Q: The target is an MbtH-like domain-containing protein from Streptomyces, and the binder is an antibody Fv. These are the sequences, with every chain numbered sequentially from its first residue.
Target: MKCSARLTNSFAGEWELYVVTDGTSLDWPEHSFERTAPVPTLQERADALALLGYSVADEVAWEWQEIPSGVMDRVELLASVNVQPMGGAA
Starting design: VH: QVQLVQSGGGLVQPGGSLRVSCAASGFTFSNYSMDWVRQAPGKGFEWVGRSWNKRYNYTTEYAASVRGRFTISRHTSEDLLYLELNTVKTEDTAVYFCARDIHNDSYIREVPLVLAIWGQGTMVTVSS VL: DIQMTQSPSSVSASVGDRVIITCRASQGIINDLAWYQQKPGRAPRLLIYDAKFLQSGVPSRFSGRGSGTEFTLTINSLQPEDFATYYCQQSFITLLTFGGGTKVEIK

This is the structural model for those sequences.
């Protein structure tokens, strides 16, 4: 089953990654990078997803968008990518 | 029992100032982001701003329509949320609600974007 | 900003009717939508979050569906206590925005 992962700094400027599943958003797996800068590298994102039990689908790039936030002193961003459970459906 | 009880409000002249208060009980106040949302008479809702929780050092964010004029703050030992309305305009006339996010005990992603608990509302009227 | 457009603005219905309220987002918001009920002079009540999950204590005659940009709230078998105004709210970005509301009235 394929899911979507989101990476954002919209929670008070801190970088956080979570996986959108078919359940409630209250139960989505999540990881905080506990920093406002720099943006997590591709390796850091992959490592965080692996801790959550997911991997990025092959040859899929992260898609970025700027989000309106009302915050004037930083740019807030959201990125997304398709992910899949690691090791198959077990 | 989880509840938010509001106080303050009333009549204020354009250019004046007013404070609305929101008293929290029944939950750990520092763990939750808190929002202010307003509703003009006969209208829908407009988000006013947010105080993030203690994890994010209670930082605040504001809608463009009120930025620079309104201030959100907390009295953390008393579990109070404040909205200070300064340099008010007639278009600020509304019922002001404080609200708390929907929460599942995860502090990392508080889901402050869904408002499960609301105060009873406080009317602010800006009139000459 | 993500604009939320509700339709209809009002609906007249009888007790027992099925009522369907539509909310449209100006951009994709995946499933990140909440529905609220508000009676005159009162605070809103959260009904549905994440497009389809009922908040605790909400009757099962309320249901939500949709994804992307189009969402519906359905009231199966309207009850007297359901006469109220209903609002959608996108929960996708932290700058919260609400639909204009749909007033459900007794015919």
């Amino acid at each position: 089953m394929k899911c979507s992962a989101r990476l954002t700094n919209s929670f008070a400027g801190e970088w956080e990654l979570y996986v959108v599943t078919d359940g409630t958003s209250l139960d989505w797996p999540e990881h905080s990078f506990e920093r406002t800068a720099p943006v997590p590298t591709l390796q850091e994102r992959a490592d965080a997803l692996a801790l959550l039990g997911y991997s990025v689908a092959d040859e899929v790039a992260w898609e970025w968008q700027e989000i309106p936030s009302g915050v004037m002193d930083r740019v807030e961003l959201l990125a997304s990518v398709n992910v899949q459970p690691m090791g198959g459906a077990a | 029992q989880v509840q938010l009880v509001q106080s303050g409000g009333g009549l204020v002249q354009p250019g004046g100032s007013l404070r609305v208060s929101c008293a929290a009980s029944g939950f750990t106040f520092s763990n939750y982001s808190m929002d202010w949302v307003r509703q003009a008479p006969g209208k829908g809702f407009e988000w006013v701003g947010r105080s993030w929780n203690k994890r994010y050092n209670y930082t605040t964010e504001y809608a463009a329509s009120v930025r620079g004029r309104f201030t959100i703050s907390r009295h953390t030992s008393e579990d109070l949320l404040y909205l200070e309305l300064n340099t008010v305009k007639t278009e600020d006339t509304a019922v002001y609600f404080c609200a708390r996010d929907i929460h599942n005990d995860s502090y990392i992603r508080e889901v402050p974007l869904v408002l499960a608990i609301w105060g009873q509302g406080t009317m602010v009227t800006v009139s000459s | 900003d993500i604009q939320m457009t509700q339709s209809p603005s009002s609906v007249s219905a009888s007790v027992g009717d099925r009522v369907i309220i539509t909310c449209r987002a100006s951009q994709g918001i995946i499933n990140d939508l909440a529905w609220y009920q508000q009676k005159p002079g009162r605070a809103p009540r959260l009904l549905i979050y994440d497009a389809k999950f009922l908040q605790s204590g909400v009757p099962s005659r309320f249901s939500g569906r949709g994804s992307g940009t189009e969402f519906t709230l359905t009231i199966n078998s309207l009850q007297p206590e359901d006469f109220a105004t209903y609002y959608c709210q996108q929960s996708f970005i932290t700058l919260l925005t609400f639909g204009g509301g749909t007033k459900v009235e007794i015919k």
How does the starting design sit on the target?

A: Both chains take part. On the heavy chain, H:W52 and H:Y56 in CDR-H2 pack on target F11 and A12, H:R55 hydrogen-bonds to target S32, and H:R109 in CDR-H3 packs on target F11, Y18 and W28. Framework residues H:E61 and H:R67 reach the target loop around G70, where H:E61 forms a salt bridge with R74. On the light chain, L:D32 pairs with target R6, L:F92 packs on R6 and L78, L:D50 hydrogen-bonds to S25, and L:I93 packs on I67 and P68. These structures are computed, and every effect on binding discussed here comes from a structure prediction model's scoring of the interface, not from a measurement.

Q: Take H:R109Y in CDR-H3. Is the antibody a worse binder after this swap than the parent sequence is?

A: Yes, it is predicted to bind worse, so the parent sequence stays as it was. H:R109 packs on target F11, Y18 and W28, its side chain hydrogen-bonds to the backbone of S25, and its own backbone hydrogen-bonds to E30. The model gives no reliable placement for the tyrosine. A likely reason is that tyrosine lacks arginine's positive charge, which suits a site with E30 close by.

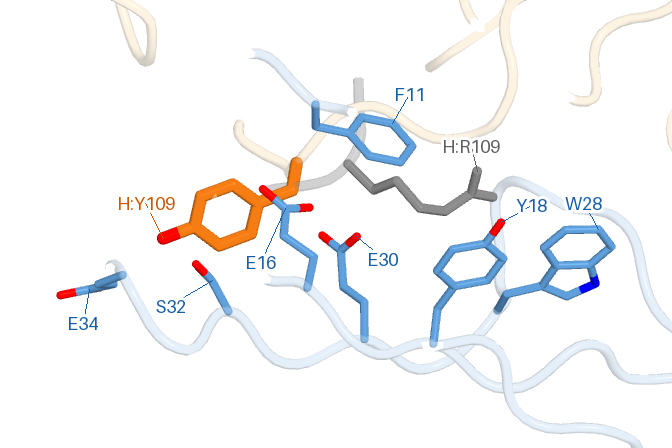
H:R109Y in close-up, with the old side chain in gray, the new one in orange and target residues F11, E16, Y18, W28, E30, S32 and E34 in blue. Here and below, any dashes link polar atoms that lie close in one sampled model; the text goes by what most predictions agree on, which may be fewer bonds.

Q: True or false: the H:N104F variant would outperform the parent sequence in binding the target.

A: False; it is predicted to underperform by a wide margin, and the parent sequence is kept. H:N104 sits in CDR-H3 and packs on target L26. The variant's pose is too uncertain to show what the phenylalanine touches. Phenylalanine is bulkier than asparagine and cannot hydrogen-bond through its side chain, so either size or lost polarity may be to blame.

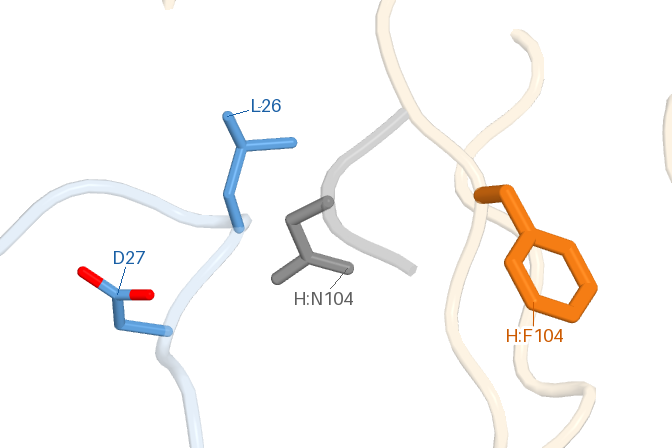
H:N104F, laid onto the earlier design's pose, with target residues L26 and D27.

Q: Does L:I93L, in CDR-L3, disrupt the antibody's association with the target?

A: Yes, association is predicted to be strongly disrupted, and the parent sequence is unchanged. L:I93 packs on target I67 and P68, a greasy patch. Leucine is just as greasy and the same size, but its contacts cannot be read with confidence. Only the branching of the side chain differs, so shape may matter here, though the contacts do not explain so large a drop.

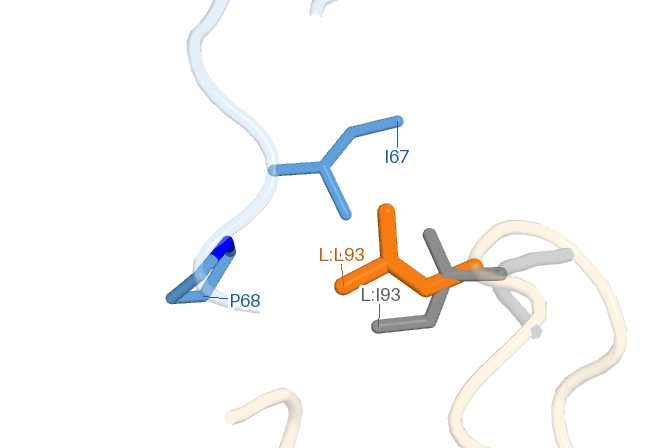
Close-up of L:I93L beside target residues I67 and P68.

Q: A basic question: what does L:D50L do to affinity for the target?

A: It reduces it greatly, according to the prediction, so the parent sequence stands. In CDR-L2, L:D50 packs on target S25 and hydrogen-bonds to both its side chain and its backbone. No dependable pose emerges for the leucine. Since leucine's side chain cannot hydrogen-bond, the loss of those bonds probably accounts for much of the damage.

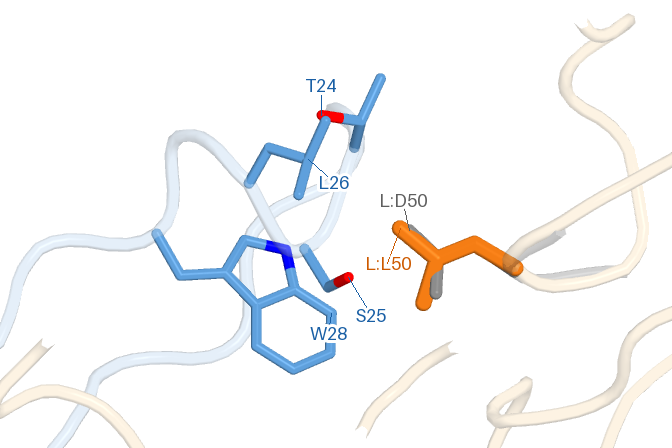
L:D50L, laid onto the earlier design's pose, with target residues T24, S25, L26 and W28.

Q: Determine whether the L:Y49H variant retains, exceeds, or falls short of the binding of the parent sequence.

A: It is predicted to exceed it, and L:Y49H is carried forward into a new parent sequence. This light-chain framework residue packs on target T24 both as tyrosine and as histidine. Nearby, L:D50 now packs on T24 as well, while H:V111 no longer packs on L26. Histidine is smaller than tyrosine, which may let L:D50 settle closer, but the contact changes are too small to settle the matter.

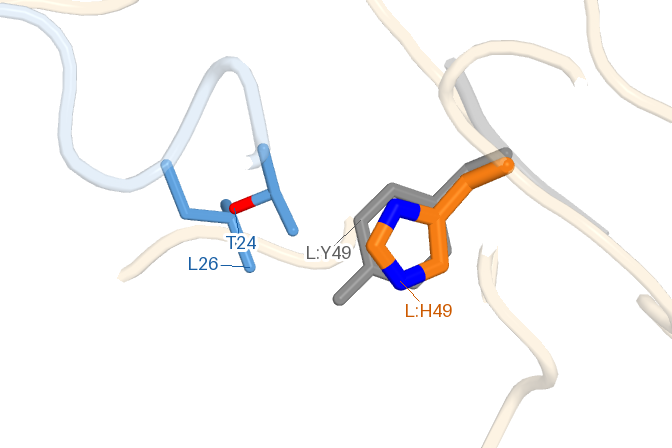
L:Y49H in close-up, with target residues T24 and L26.

Q: Explain whether the H:I108L variant gains or loses affinity for the target compared with the parent sequence.

A: It is predicted to lose a great deal of affinity, so the parent sequence keeps its isoleucine. H:I108 lies in CDR-H3 and packs on target E30. The leucine's position is not modelled reliably. The two side chains match in size and greasiness, so their different branching is the only obvious suspect, and the contacts do not show why it would cost so much.

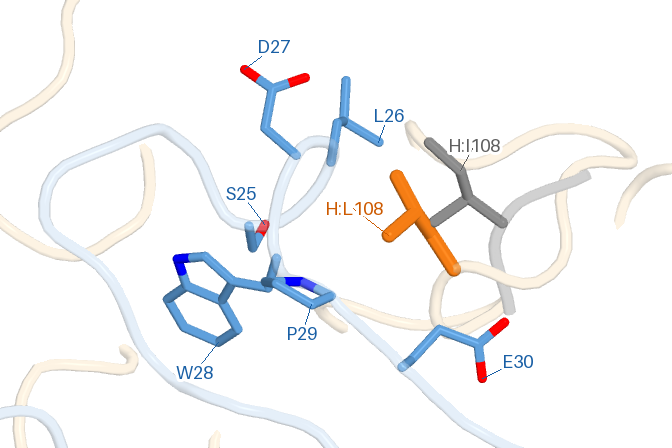
H:I108L, with target residues S25, L26, D27, W28, P29 and E30 drawn.

Q: Next is L:T94N in CDR-L3. Is the antibody a worse binder after it than the parent sequence is?

A: Yes, it is predicted to bind worse, and the threonine stays. L:T94 packs on target S10, whereas the asparagine only grazes S10 and E76. L:I30 gains packing on R6 and L:L95 on S69. Against that, the heavy chain loosens its hold on the 69–70 loop: H:E61 stops packing on G70, H:Y62 loses a backbone-to-backbone hydrogen bond with G70, and H:R67 loses one to the backbone of S69. Those losses probably outweigh the gains.

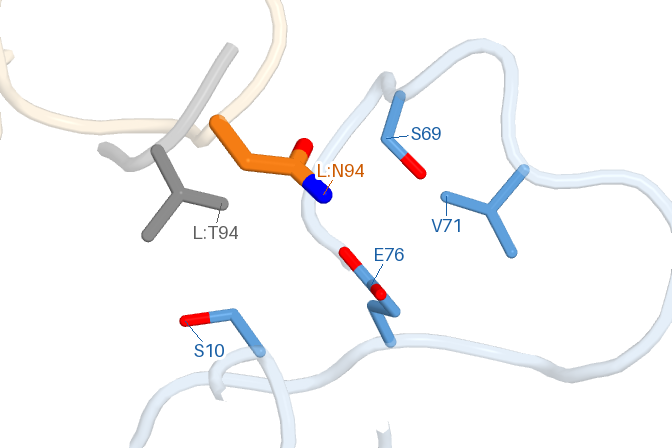
L:T94N near target residues S10, S69, V71 and E76.

Q: True or false: the variant combining H:V111Q and L:D50I would outperform the parent sequence in binding the target.

A: False; it is predicted to fall far behind, and neither swap is kept. In CDR-H3, H:V111 packs on target F11. In CDR-L2, L:D50 packs on T24 and S25 and hydrogen-bonds to S25. Neither new side chain has a trustworthy pose. Isoleucine, like the leucine tried earlier at this position, cannot make those hydrogen bonds, which probably hurts, but the share due to H:V111Q cannot be separated.

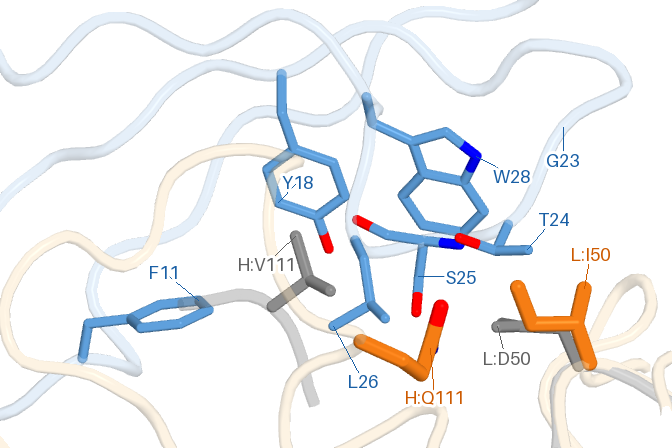
L:D50I and H:V111Q, laid onto the earlier design's pose, with target residues F11, Y18, G23, T24, S25, L26 and W28.

Q: Do H:E110D and L:T94V, made together, disrupt the antibody's association with the target?

A: Yes, association is predicted to be weakened, and the parent sequence remains. In CDR-H3, H:E110 makes slight contact with target F11, and the aspartate makes slight contact with E30 instead. In CDR-L3, the valine has a looser touch on S10 than L:T94 does. The contacts of H:E61, H:Y62 and H:R67 with G70 and S69 vanish, just as they do with L:T94N. That shared loss may explain the result, though the two swaps are not tested apart.

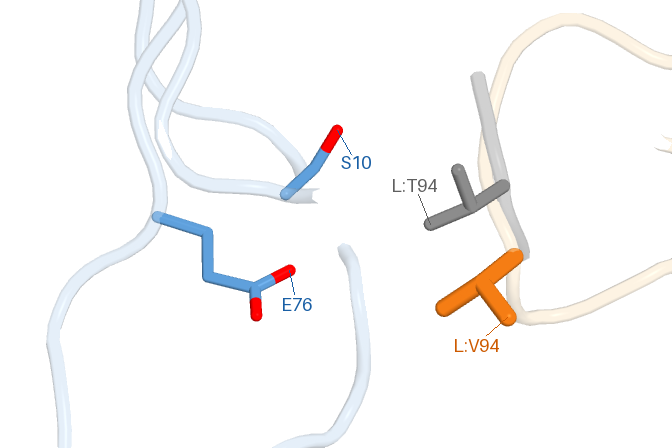
The L:T94V swap of this variant, with target residues S10 and E76.

Q: What does pairing H:R55L with L:F92Y do to affinity for the target?

A: It lowers it sharply, by prediction, so both original residues stay. In CDR-H2, H:R55 forms a salt bridge with target E14 and a hydrogen bond to S32. In CDR-L3, L:F92 packs on R6 and L78. The model is unsure where either replacement sits. Leucine cannot pair with E14, so H:R55L is a plausible cause, but this variant alone does not clear L:F92Y.

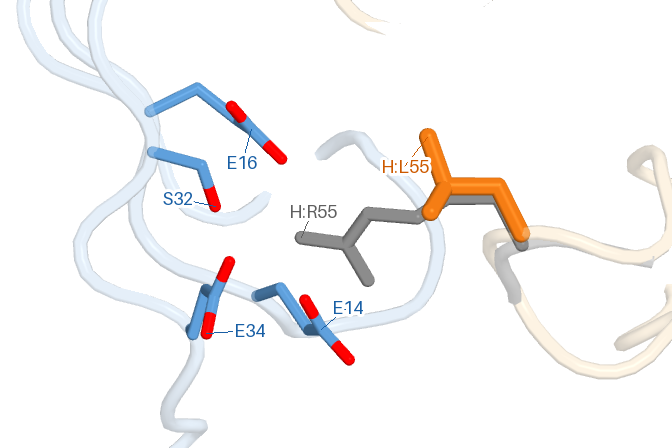
The H:R55L swap, laid onto the earlier design's pose, with target residues E14, E16, S32 and E34.

Q: Determine whether the H:W52Q variant retains, exceeds, or falls short of the binding of the parent sequence.

A: It is predicted to fall far short, and the tryptophan is retained. H:W52, in CDR-H2, packs on target F11 and A12. The glutamine has no confident placement there. It is smaller, polar and not aromatic, so it probably cannot replace the broad greasy surface that tryptophan offers F11.

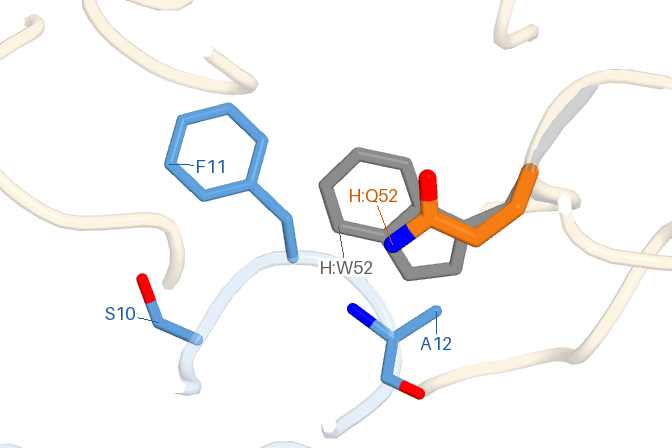
H:W52Q, laid onto the earlier design's pose, with target residues S10, F11 and A12.

Q: Explain whether the H:E110A variant gains or loses affinity for the target compared with the parent sequence.

A: It is predicted to gain affinity, and H:E110A joins L:Y49H in the new parent sequence. The glutamate in CDR-H3 only brushes target F11, while the alanine packs on F11 and E16. The side chain of neighboring H:R109 also gains a hydrogen bond to the backbone of W28. Removing a negative charge close to acidic E16 probably helps.

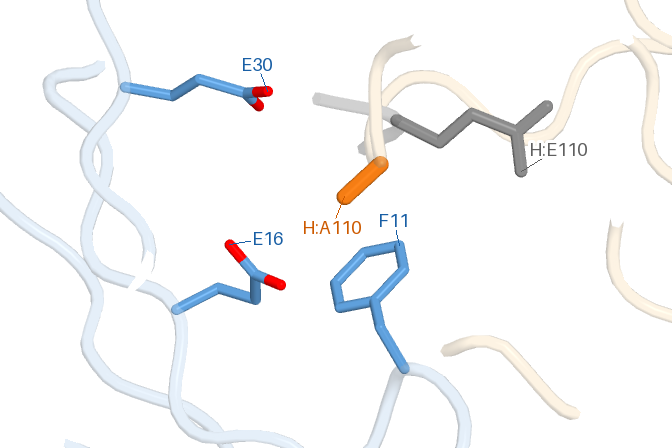
H:E110A in close-up, with target residues F11, E16 and E30.

Q: Is the antibody a worse binder after H:T59L, in CDR-H2, than the parent sequence is?

A: Yes, it is predicted to bind worse, so the threonine stays. H:T59 has only a light contact with target A12, and the leucine packs on A12 more fully. The contacts therefore point the other way and do not explain the loss. More contact at one residue does not guarantee a better interface.

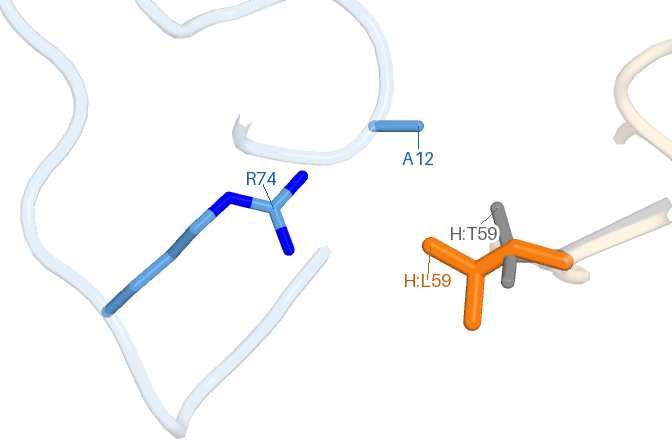
H:T59L, with target residues A12 and R74.

Q: True or false: a variant with H:H103F and H:A110W would outperform the parent sequence in binding the target.

A: False; it is predicted to do far worse, and neither swap is adopted. Both residues are in CDR-H3. Position 103 touches target L26 only lightly, as histidine or as phenylalanine. At position 110, alanine packs on F11 and E16, but tryptophan merely skims F11. H:R109 loses its hydrogen bond to the backbone of W28, and L:T94 stops packing on F11. Tryptophan's bulk may be the problem, although the pair is not separated.

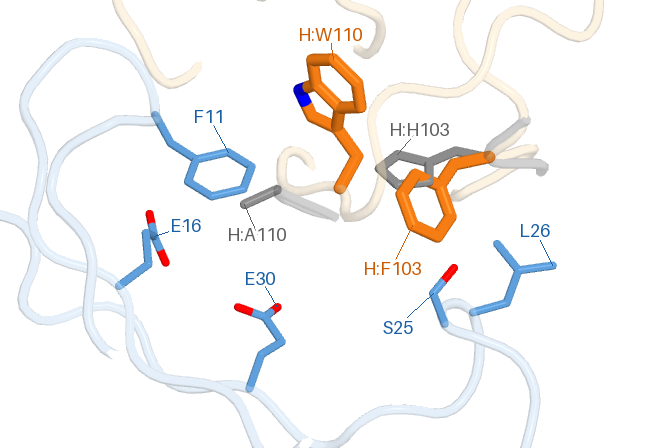
H:A110W and H:H103F, with target residues F11, E16, S25, L26 and E30.

Q: Does L:F92Q disrupt the antibody's association with the target?

A: Yes, association is predicted to be badly disrupted, and the phenylalanine remains in the parent sequence. L:F92 packs on target R6 and L78. The glutamine has only a faint contact with R6 and none listed with L78. H:R109 gains packing on L26, which does not make up for it. The missing aromatic ring is the likely reason.

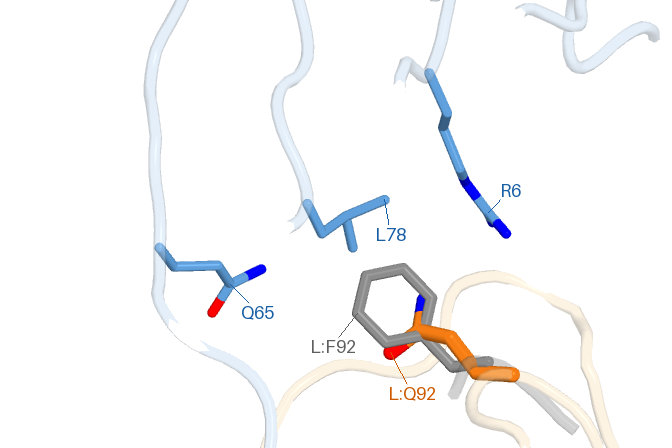
L:F92Q, with target residues R6, Q65 and L78.

Q: What does combining L:F92Y with L:T94P, both in CDR-L3, do to affinity for the target?

A: It raises it, by prediction, and both swaps are carried forward. The tyrosine keeps the packing on target R6 and L78 and adds a hydrogen bond to Q65. The proline still packs on S10 but gives up the threonine's contact with F11. Tyrosine's hydroxyl on an aromatic ring offers a plausible reason for the gain, but the proline's share is unknown.

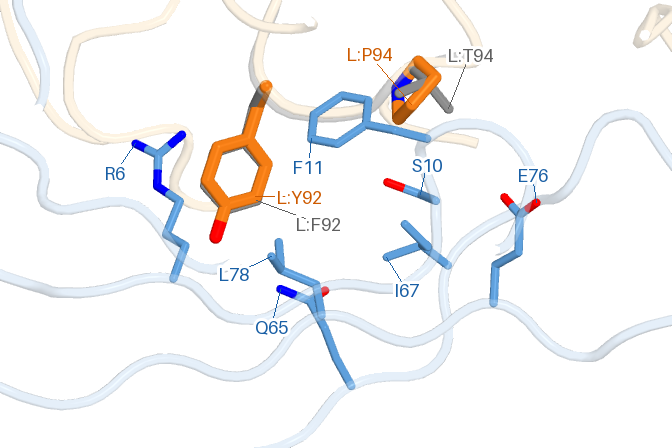
L:F92Y and L:T94P, with target residues R6, S10, F11, Q65, I67, E76 and L78.

Q: Which design is the overall best, and how does it compare with the start?

A: It is this last variant, carrying L:Y49H, H:E110A, L:F92Y and L:T94P, and it is predicted to bind far better than the starting design.
Final design: VH: QVQLVQSGGGLVQPGGSLRVSCAASGFTFSNYSMDWVRQAPGKGFEWVGRSWNKRYNYTTEYAASVRGRFTISRHTSEDLLYLELNTVKTEDTAVYFCARDIHNDSYIRAVPLVLAIWGQGTMVTVSS VL: DIQMTQSPSSVSASVGDRVIITCRASQGIINDLAWYQQKPGRAPRLLIHDAKFLQSGVPSRFSGRGSGTEFTLTINSLQPEDFATYYCQQSYIPLLTFGGGTKVEIK
In its modelled interface, H:R55 forms salt bridges with target E14 and E16, H:R109 forms one with E30, and L:Y92 keeps its hydrogen bond to Q65. Whether it binds in reality is unknown.

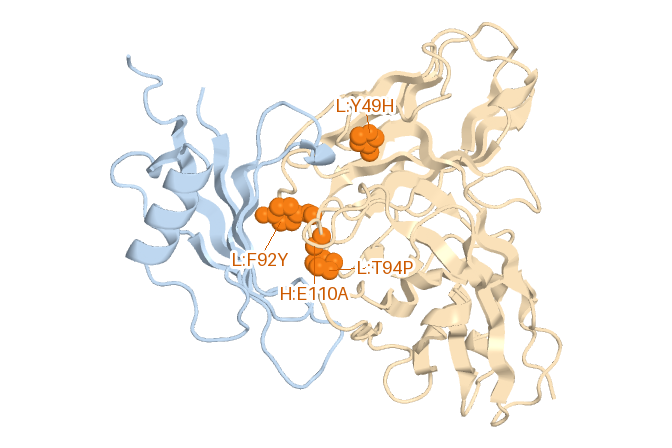
The whole final complex, with the target in pale blue, the binder in pale orange, and the side chains that differ from the start as orange spheres.

Q: What does this target want from a binder?

A: The predictions favor a broad aromatic at H:52 against target F11 and A12, since glutamine there costs a great deal. They favor arginine at H:109, near E30 and the backbone of the 25–28 stretch. Arginine at H:55 also looks valuable beside acidic E14 and E16, though its one replacement was tested together with L:F92Y. That tyrosine later appears in an improved variant, which makes H:R55L the likelier culprit without proving it.

On the light chain, L:50 should keep an aspartate that can hydrogen-bond to S25; leucine alone fails badly, and isoleucine fails in a pair. L:92 needs an aromatic ring against R6 and L78, with tyrosine promising because it can also reach Q65. At L:94, asparagine is unfavorable and valine is doubtful, while proline is acceptable at least alongside L:Y92. Histidine is preferred to tyrosine at L:49, for reasons the contacts leave open.

Among the tightly fitted spots, the predictions favor keeping isoleucine at H:108 and L:93, where even leucine is costly, and asparagine rather than phenylalanine at H:104. H:110 favors small, uncharged alanine over glutamate, and tryptophan there looks risky. The things to avoid are greasy replacements for side chains that bond to the target, polar ones where aromatics pack, and added bulk justified only by an extra contact, as H:T59L shows.